# Mutating a minibinder against CheW

An arginine sits in a loop on the surface of CheW, offering a binder both a positive charge to pair with and a long stalk to lean on. Nearby lie strands with nonpolar side chains and available backbone groups. The target is this chemotaxis protein from Thermomonas, possibly one domain of it, and the binder has 64 residues. All structures and outcomes here are computed, and however believable, none has been measured.

Target sequence: MADLYPFLAPSEGLDRSQTPPAPAGERWLRVTLDEDRYAVELLRVQEVVRMLPIIAIRGASPSLMGVMNLRGQVVPVHDLGRWLRRASVEIDERARIVVLEHQDELLGVLVTAVTDVITLSSEQIEPPALGARDKIGMGIARTPGAPPTVLLDATVLFD

Starting binder: MSKLERIIERLEDIIENDIPDDIKVHLLEKWIERHAADFPTDEDFIEYIMILLFGSDEEFELPQ

Here is the predicted structure of the unmutated complex.
Amino acid sequence: MADLYPFLAPSEGLDRSQTPPAPAGERWLRVTLDEDRYAVELLRVQEVVRMLPIIAIRGASPSLMGVMNLRGQVVPVHDLGRWLRRASVEIDERARIVVLEHQDELLGVLVTAVTDVITLSSEQIEPPALGARDKIGMGIARTPGAPPTVLLDATVLFD
Amino acid sequence: MSKLERIIERLEDIIENDIPDDIKVHLLEKWIERHAADFPTDEDFIEYIMILLFGSDEEFELPQ
């Protein structure tokens, strides 16, 4: 279905003479690594599942834990901690695998917990540091009185 | 397992997942949008929901 995308539509053929602004109120799934806050675009989130058995794969990218069987479909799973070059996710009852979709491919990201859906305006988003499009970060969301949330570009994992 | 059984299993997983409600709402919206048309009729979709709410655990597992 196309709810996920207006961006899945053939927007290239309708390129506006101006890039449309990120809509005020874009929604993000906020997750944690340990106690640090991160978010991924909600439109890419297909499922959030409890831990499933993961078959380890050697020689893969540093973040890749292995694959899981999601109802008959083989889905690679990445550890958020390893992806961010930090300690691996500690798995307890809060741990979840966030299943993301991009270009008809699925993968999962293991996180310490999922916390909420947040809506961000452009004013709440601080762009990433100078020119370094870190493969990881898309910006930092700031809410007064709260710790920042790092906005992640999960499409990087699909490559 | 049949495609329909897999679709139903996804719904059960969402309902039974102990995660915050706003996340659950998103996942249910995705499920509905993705799979409502996979039921042959709206009546079949409604029948499944009724079985889920009022049917026995044993019968609910049979459509696998």
């Amino acid at each position: 279905m196309a709810d996920l995308y207006p961006f899945l539509a053939p927007s290239e053929g309708l390129d506006r003479s101006q890039t449309p602004p990120a809509p005020a109120g874009e929604r993000w799934l906020r997750v944690t690594l340990d106690e640090d806050r991160y978010a991924v675009e909600l439109l890419r989130v297909q499922e959030v599942v409890r831990m499933l058995p993961i078959i380890a794969i050697r020689g893969a990218s540093p973040s890749l834990m292995g694959v899981m069987n999601l109802r008959g479909q083989v889905v690679p799973v990445h550890d958020l901690g390893r992806w961010l070059r930090r300690a691996s996710v500690e798995i307890d009852e809060r741990a979840r695998i966030v299943v993301l979709e991009h270009q008809d491919e699925l993968l999962g990201v293991l996180v310490t917990a999922v916390t909420d859906v947040i809506t961000l305006s452009s004013e709440q988003i601080e762009p990433p540091a100078l020119g370094a499009r870190d493969k990881i970060g898309m910006g930092i969301a700031r809410t007064p009185g709260a710790p920042p949330t790092v906005l992640l570009d999960a499409t990087v994992l699909f490559d | 397992m049949s495609k329909l059984e897999r679709i139903i299993e996804r719904l059960e997983d969402i309902i039974e997942n102990d995660i915050p409600d706003d996340i659950k709402v998103h996942l249910l919206e995705k499920w509905i949008e993705r799979h409502a048309a996979d039921f042959p009729t709206d009546e079949d979709f409604i029948e499944y929901i009724m079985i889920l709410l009022f049917g026995s655990d044993e019968e609910f597992e049979l459509p696998q």

The binder faces the target with its first two helices and the loop between them. Each mutant is made from the best design so far, the baseline, and compared with it.

## Asp22→Asn/Arg34→Asn

In the binder's second helix, Asp22 lies against target Asp116 and Val117 and hydrogen-bonds to the Val117 backbone, while Arg34 hydrogen-bonds to target Gln46.

The mutant ranks worse, and the model cannot place it reliably. Asparagine may be a weaker hydrogen-bond acceptor at 22 or too short at 34.

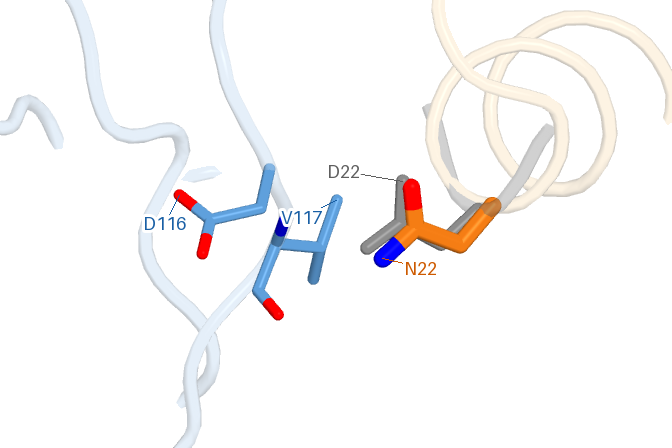
Asp22→Asn near target Asp116 and Val117, with the old side chain gray, the new one orange and target residues blue. Here and below, any dashes link polar atoms that lie close in one sampled model; the text goes by what most predictions agree on, which may be fewer bonds.

## Glu9→Arg/Arg10→Leu/Asp13→Met/Glu33→Trp

Binder Glu9 grazes target Arg71, and Asp13 forms a salt bridge with it. Arg10 rests against that same arginine despite their like charges, and pairs with target Glu47. Binder Glu33 has no steady partner.

Computed binding goes down, with no dependable pose. Stripping acids from around Arg71 is a plausible cause.

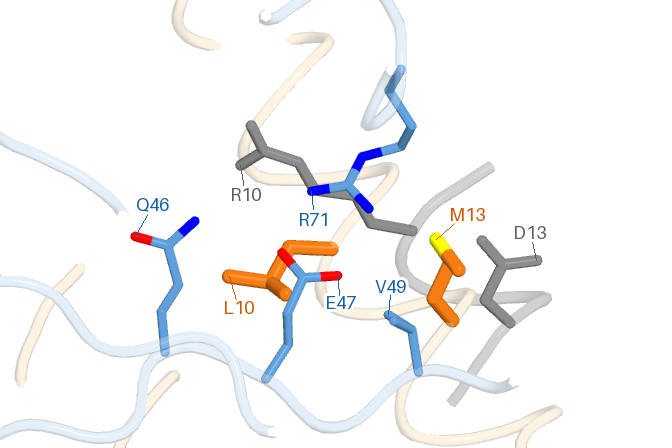
Arg10→Leu and Asp13→Met near target Gln46, Glu47, Val49 and Arg71.

## Asp13→Asn/Asn17→Ser/Asp22→Glu/Glu59→Leu

Alongside the contacts of binder Asp13 and Asp22, this mutant alters Asn17, a loop residue that hydrogen-bonds to target Arg96 and the Val48 backbone. Binder Glu59 makes no lasting contact.

It scores below the baseline, and its placement is uncertain. Serine may be too short to span Asn17's partners, though any of the mutations could contribute.

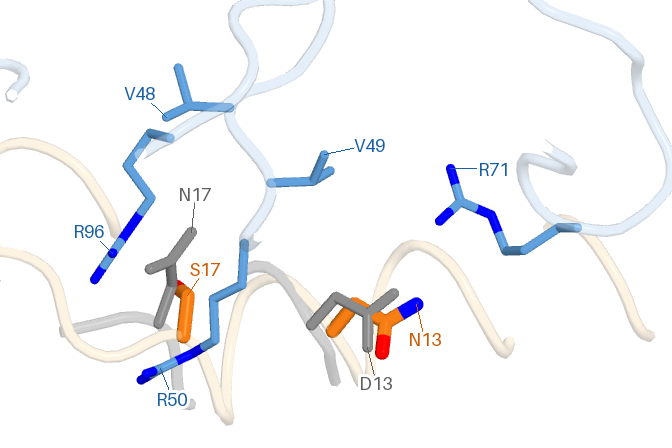
Asp13→Asn and Asn17→Ser overlaid on the baseline pose, near target Val48, Arg71 and Arg96.

## Pro20→Val/Asp22→Asn/Ile23→Pro/Glu29→Met

Binder Pro20 touches target Thr115, Asp22 meets Asp116 and Val117, and Ile23 nestles against Leu29, Val114 and Asp116. Binder Glu29 only brushes target Arg27.

By the model, this mutant is less likely to bind, and no clear pose emerges. Proline lacks a backbone NH and could distort the second helix near its start.

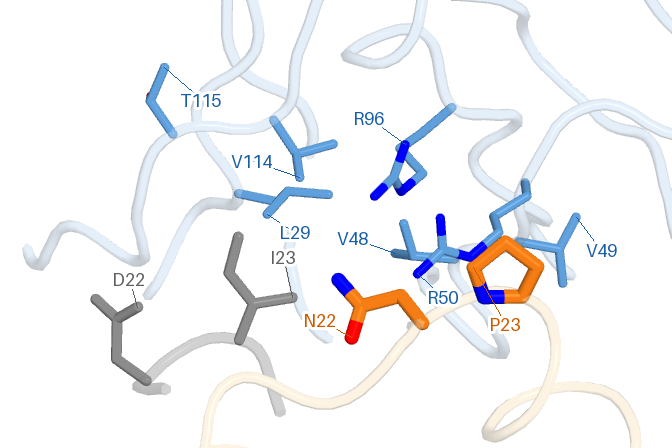
Ile23→Pro and Asp22→Asn overlaid on the baseline pose, near target Leu29, Val114 and Thr115.

## Arg10→Glu/Ile23→Trp

Binder Arg10 pairs with target Glu47, and Ile23 occupies the patch beside target Leu29.

The pair ranks worse and finds no settled position. Glutamate would face another acid, and tryptophan may be too bulky for the space isoleucine fills.

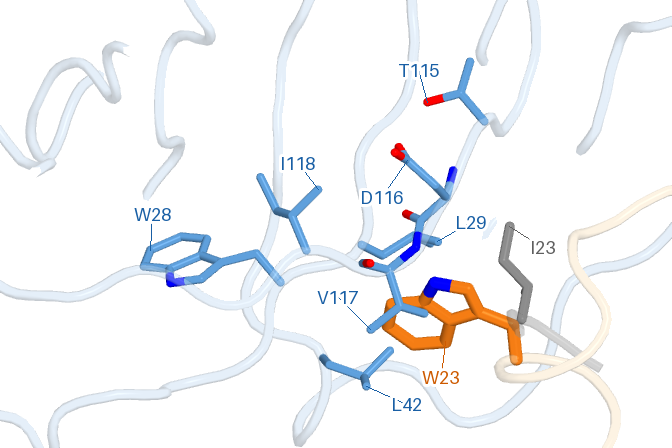
Ile23→Trp overlaid on the baseline pose, near target Leu29, Leu42, Asp116 and Val117.

## Arg6→Lys/Pro20→Asn

Arg6, in the binder's first helix, has no steady target contact. Pro20, in the loop, rests on target Thr115.

Computed binding goes up sharply, and both mutations enter the baseline. Lys6 lies along target Arg71 and hydrogen-bonds to its backbone, while Asn20 meets target Asp116. Binder Arg10 gains a hydrogen bond to the target's Gln46 backbone, although Asp13 loses its salt bridge and Asp18 and Ile19 let go of target Arg96. The new backbone anchors or a more flexible loop may explain the gain, but neither mutation is tested alone.

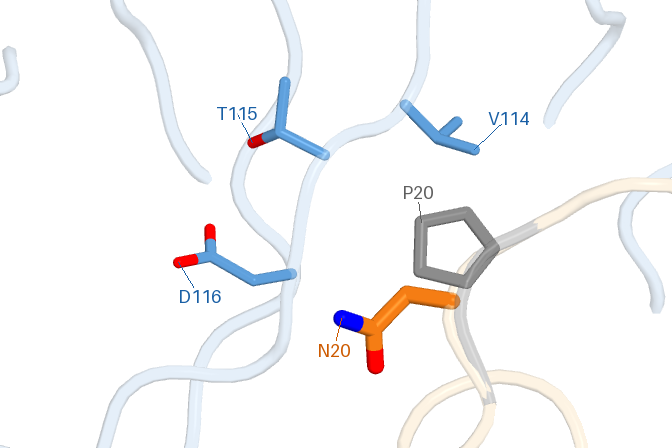
Pro20→Asn beside target Val114, Thr115 and Asp116.

## Ile19→Asn/Ile23→Leu

Binder Ile19 covers target Val48 and Val114, next to Ile23 on target Leu29, Val114 and Asp116.

This mutant scores far below the new baseline and has no trustworthy pose. A polar amide between valines probably suits the patch poorly, though leucine's different branching at 23 could also matter.

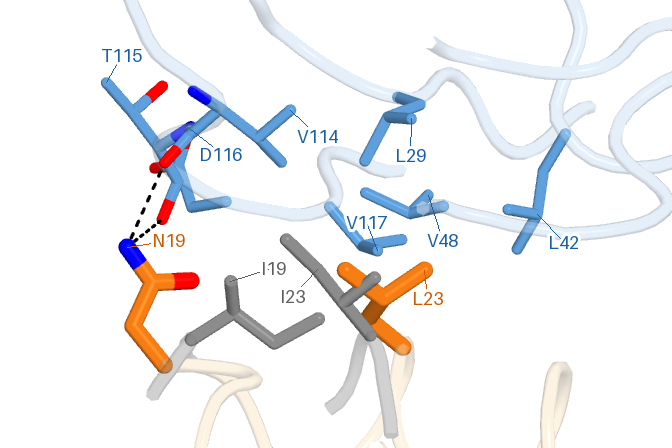
Ile23→Leu and Ile19→Asn near target Leu29, Val48, Val114 and Asp116.

## Arg10→Tyr/Glu16→Arg/Asn17→Val/Lys30→Met

Binder Arg10 contacts target Gln46, Glu47 and Arg71, and Glu16 skims Arg50. Asn17 links target Val48 and Arg96, while Lys30 hydrogen-bonds to the target's Leu43 backbone and leans on Gln46.

The model finds the mutant much less likely to bind and leaves its position unresolved. Valine and methionine cannot reproduce those side-chain hydrogen bonds, which may account for some of the loss.

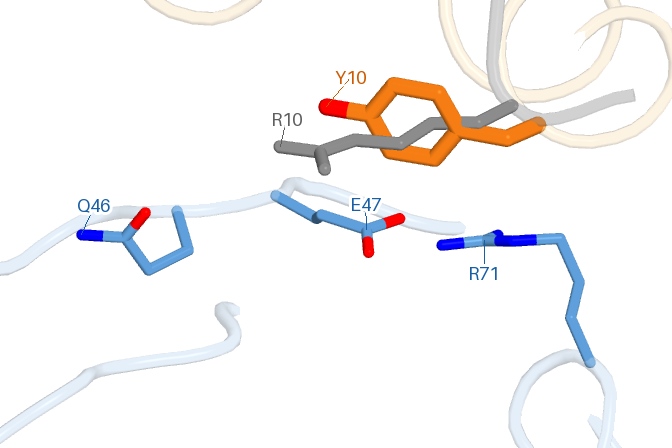
Arg10→Tyr overlaid on the baseline pose, near target Gln46, Glu47 and Arg71.

## Asn17→Gln/Leu27→Met

Binder Asn17 bonds to target Val48 and Arg96, and Leu27 sits on target Glu47 and Val48.

Although chemically mild, the pair ranks far worse. Both new residues keep the old partners, and Gln17 adds contact with target Arg50. Farther off, binder Lys6 and Glu9 stop packing on target Arg71, Arg10 loses its bond to the Gln46 backbone, and binder Arg34 approaches the like-charged Arg71. Longer side chains may nudge the first helix out of place.

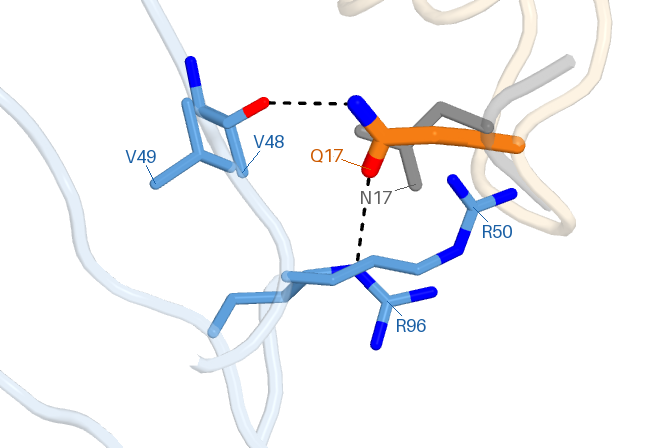
Asn17→Gln beside target Val48, Val49, Arg50 and Arg96.

## Lys6→Arg/Arg10→Tyr/Asp13→Arg/Glu16→Phe

Binder Lys6 holds the backbone of target Arg71, and Arg10 touches target Gln46, Glu47 and Arg71. Binder Asp13 and Glu16 lightly contact target Arg71 and Arg50, respectively.

Computed binding drops steeply, without a reliable pose. Arginine at 13 may repel target Arg71, and reverting position 6 may forfeit the backbone bond.

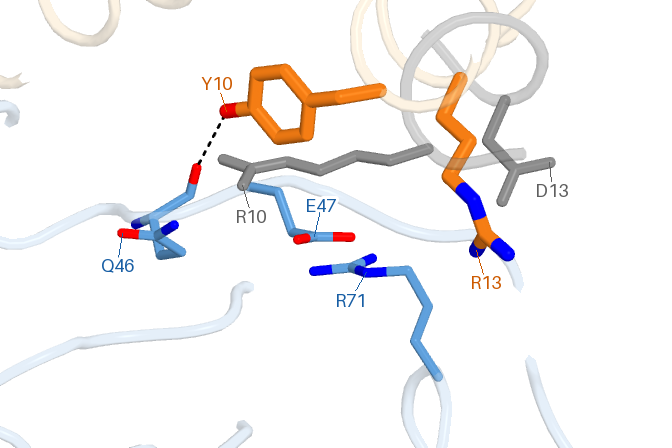
Arg10→Tyr and Asp13→Arg near target Gln46, Glu47 and Arg71.

## Glu9→Asp/Asp13→Asn/Asp22→Ser/Leu27→Glu

Binder Glu9 rests on target Arg71, which Asp13 just reaches. Asp22 touches target Val117, and Leu27 covers target Glu47 and Val48.

The mutant falls far below the baseline in score, with no convincing placement. Glu27 is a likely culprit, since it would put a negative charge against an acid and a valine.

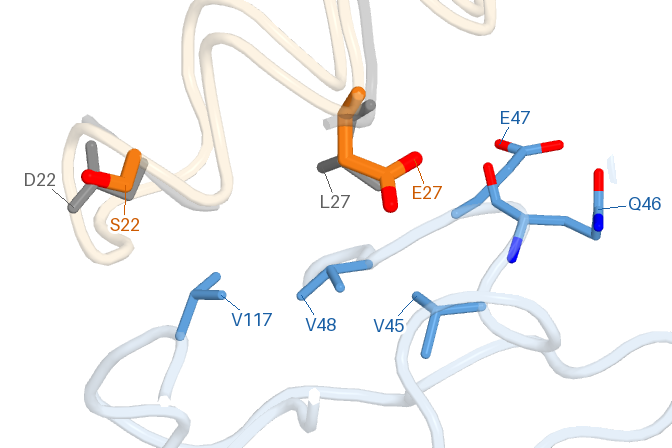
Leu27→Glu and Asp22→Ser overlaid on the baseline pose, near target Glu47, Val48 and Val117.

## Ile8→Arg/Arg10→Ala/Ile19→Leu/Asp44→Ala

Binder Arg10 pairs with target Glu47, bonds to the Gln46 backbone and sits close to Arg71. Ile19 covers target Val48 and Val114. Neither Ile8 nor Asp44, in the binder's third helix, contacts the target steadily.

By the model, this mutant is more likely to bind, and it becomes the baseline. Ala10 still touches target Arg71, Leu19 keeps both valines, and Arg8 and Ala44 remain without partners. Binder Arg34 takes over the Glu47 salt bridge and Gln46 backbone bond, and Asp13 pairs with Arg71 again. Some packing by binder Glu9, Asn20 and Ile23 disappears. Removing a bulky positive residue beside Arg71 may allow this rearrangement, but the mutations' shares cannot be separated.

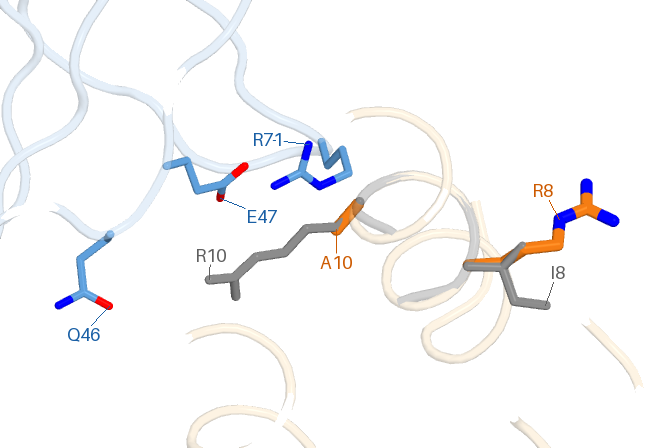
Arg10→Ala and Ile8→Arg, with target Gln46, Glu47 and Arg71.

## Lys6→Leu/Asn20→Ser/His26→Ser/Leu27→Glu

Binder Lys6 leans on target Arg71, and Asn20 grazes Thr115 and Asp116. His26 fits against target Leu42 and Val45, hydrogen-bonding to the backbone of each, while Leu27 covers target Glu47 and Val48.

The result ranks much worse, and its pose is undefined. Serine probably cannot fill the histidine's space, and Glu27 again brings charge to a packing position.

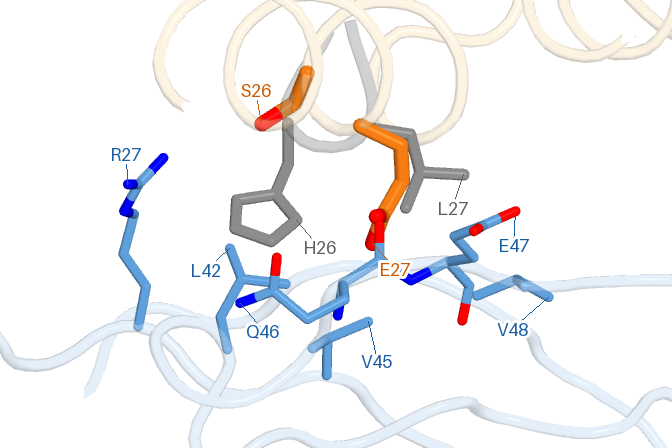
His26→Ser and Leu27→Glu overlaid on the baseline pose, near target Leu42, Val45, Glu47 and Val48.

## Asn17→Ser/His35→Tyr

Binder Asn17 spans the target's Val48 backbone and Arg96. Binder His35 has no regular partner.

Computed binding goes down. Ser17 makes no steady contact, Tyr35 only skims target Arg71, and binder Asp18 picks up a salt bridge with target Arg96. That new pair apparently does not make up for the asparagine's lost hydrogen bonds.

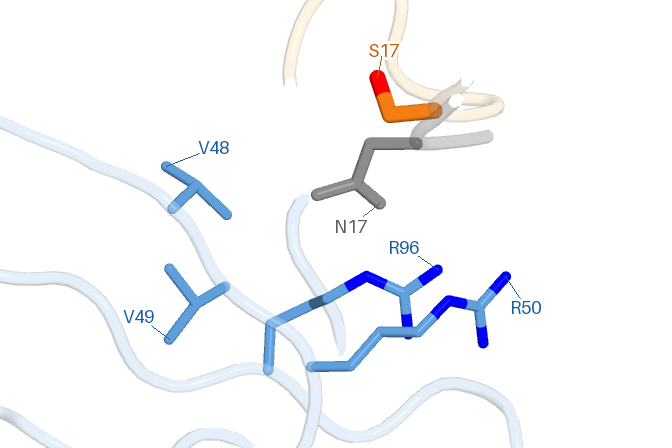
Asn17→Ser beside target Val48, Val49, Arg50 and Arg96.

## Asp13→Asn/Lys30→Arg

Binder Asp13 pairs with target Arg71. Lys30 bonds to the target's Leu43 backbone and lies against Gln46.

The mutant scores far below the baseline, and the binder shifts. Asn13 bonds to the target's Val48 backbone instead, Arg30 keeps only the Gln46 contact, and binder Glu9 settles on target Arg71. Losing the salt bridge, the Leu43 bond or both probably loosens the original arrangement. Arginine shares lysine's charge but has a broader, flatter tip.

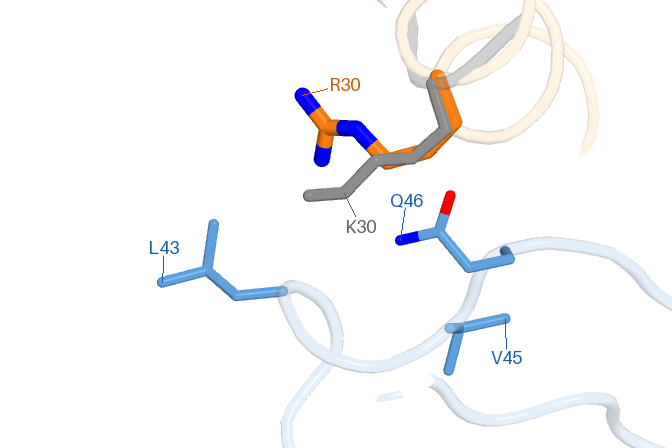
Lys30→Arg near target Leu43, Val45 and Gln46, with the old binder laid onto the new pose.

## Asp13→Glu/Asn17→Trp/Asp22→Ile/Arg34→Gln

Binder Asp13 and Arg34 form salt bridges with target Arg71 and Glu47, respectively, and Arg34 also bonds to the Gln46 backbone. Asn17 holds target Val48 and Arg96, and Asp22 touches Val117.

Binding becomes far less likely, by the model, which offers no firm pose. Tryptophan may crowd the asparagine's site, and neutral glutamine cannot form a salt bridge with Glu47.

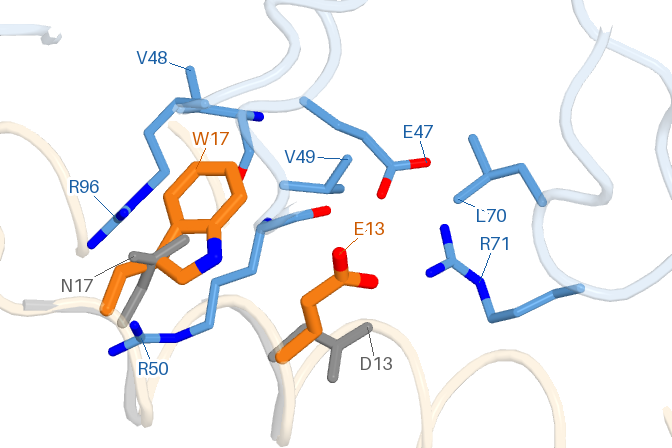
Asn17→Trp and Asp13→Glu overlaid on the baseline pose, near target Val48, Arg50, Arg71 and Arg96.

## Glu9→Asp/His35→Tyr

Binder Glu9 makes only glancing contact with target Arg71, and His35 has no steady contact.

The mutant ranks about level with the baseline, which is retained. Asp9 forms a salt bridge with Arg71 and Tyr35 brushes it, but binder Asp13 now lies near the like-charged target Glu47. Attraction and repulsion may cancel. Tyr35 being tolerated here also suggests that Ser17 caused the drop in the Asn17→Ser/His35→Tyr mutant.

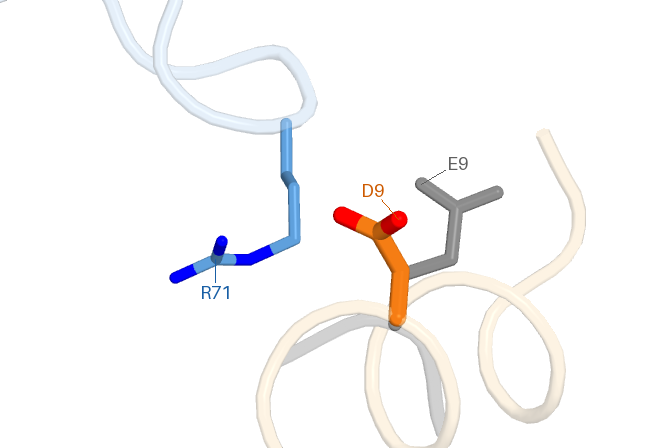
Glu9→Asp beside target Arg71.

## Lys6→Gln/His26→Asn/Leu27→Lys/Glu29→Gln

Binder Lys6 rests on target Arg71, His26 grips Leu42 and Val45, and Leu27 covers Glu47 and Val48. Binder Glu29 has no consistent partner.

Computed binding falls a long way, and the pose is uncertain. Asparagine lacks histidine's ring for packing, and lysine may suit target Val48 poorly even with Glu47 nearby.

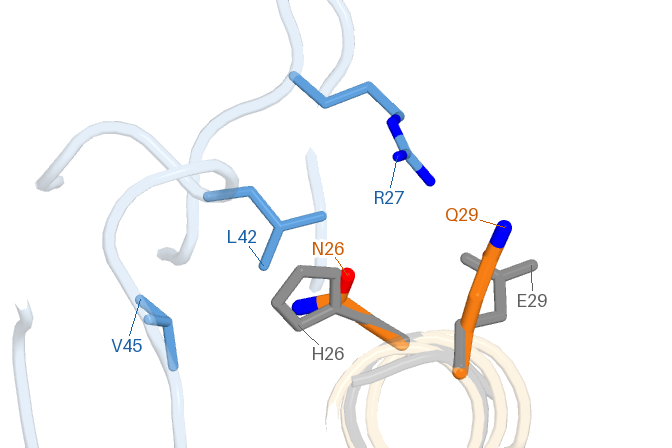
His26→Asn and Glu29→Gln overlaid on the baseline pose, near target Arg27, Leu42 and Val45.

## What CheW wants from a binder

The best design carries Arg6→Lys/Ile8→Arg/Arg10→Ala/Ile19→Leu/Pro20→Asn/Asp44→Ala. It ranks far better than the start, and its predicted interface is confident.

Final binder: MSKLEKIREALEDIIENDLNDDIKVHLLEKWIERHAADFPTDEAFIEYIMILLFGSDEEFELPQ

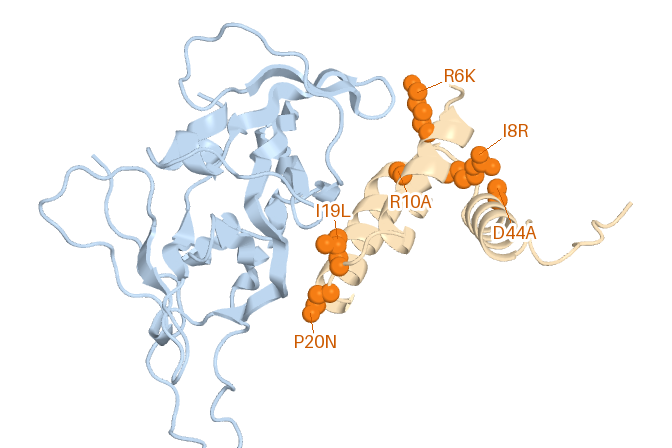
The final complex, with the target pale blue, the binder pale orange and side chains that differ from the start as orange spheres.

The predictions favor medium-sized nonpolar side chains at the center: binder Leu19 on target Val48 and Val114, Ile23 on target Leu29, and Leu27 on target Glu47 and Val48, with Asp22 bordering them at target Val117.

Around these, they favor polar groups with the reach to meet the target's backbone: binder Asn17 at Val48 and the neighboring Arg96, His26 at Leu42 and Val45, and Lys30 at Leu43. Target Arg71 is best served by binder Lys6 alongside it, a small residue at 10 and an acidic Asp13, leaving binder Arg34 to pair with target Glu47.

The predictions argue against a polar residue at binder position 19, proline or great bulk at 23, charge at 27, a smaller residue at 26, and a change of length at 17. Because these mutations come in groups, each preference is an inference. Even a substitution that keeps its local contacts can accompany losses elsewhere, so judge the whole interface after every change.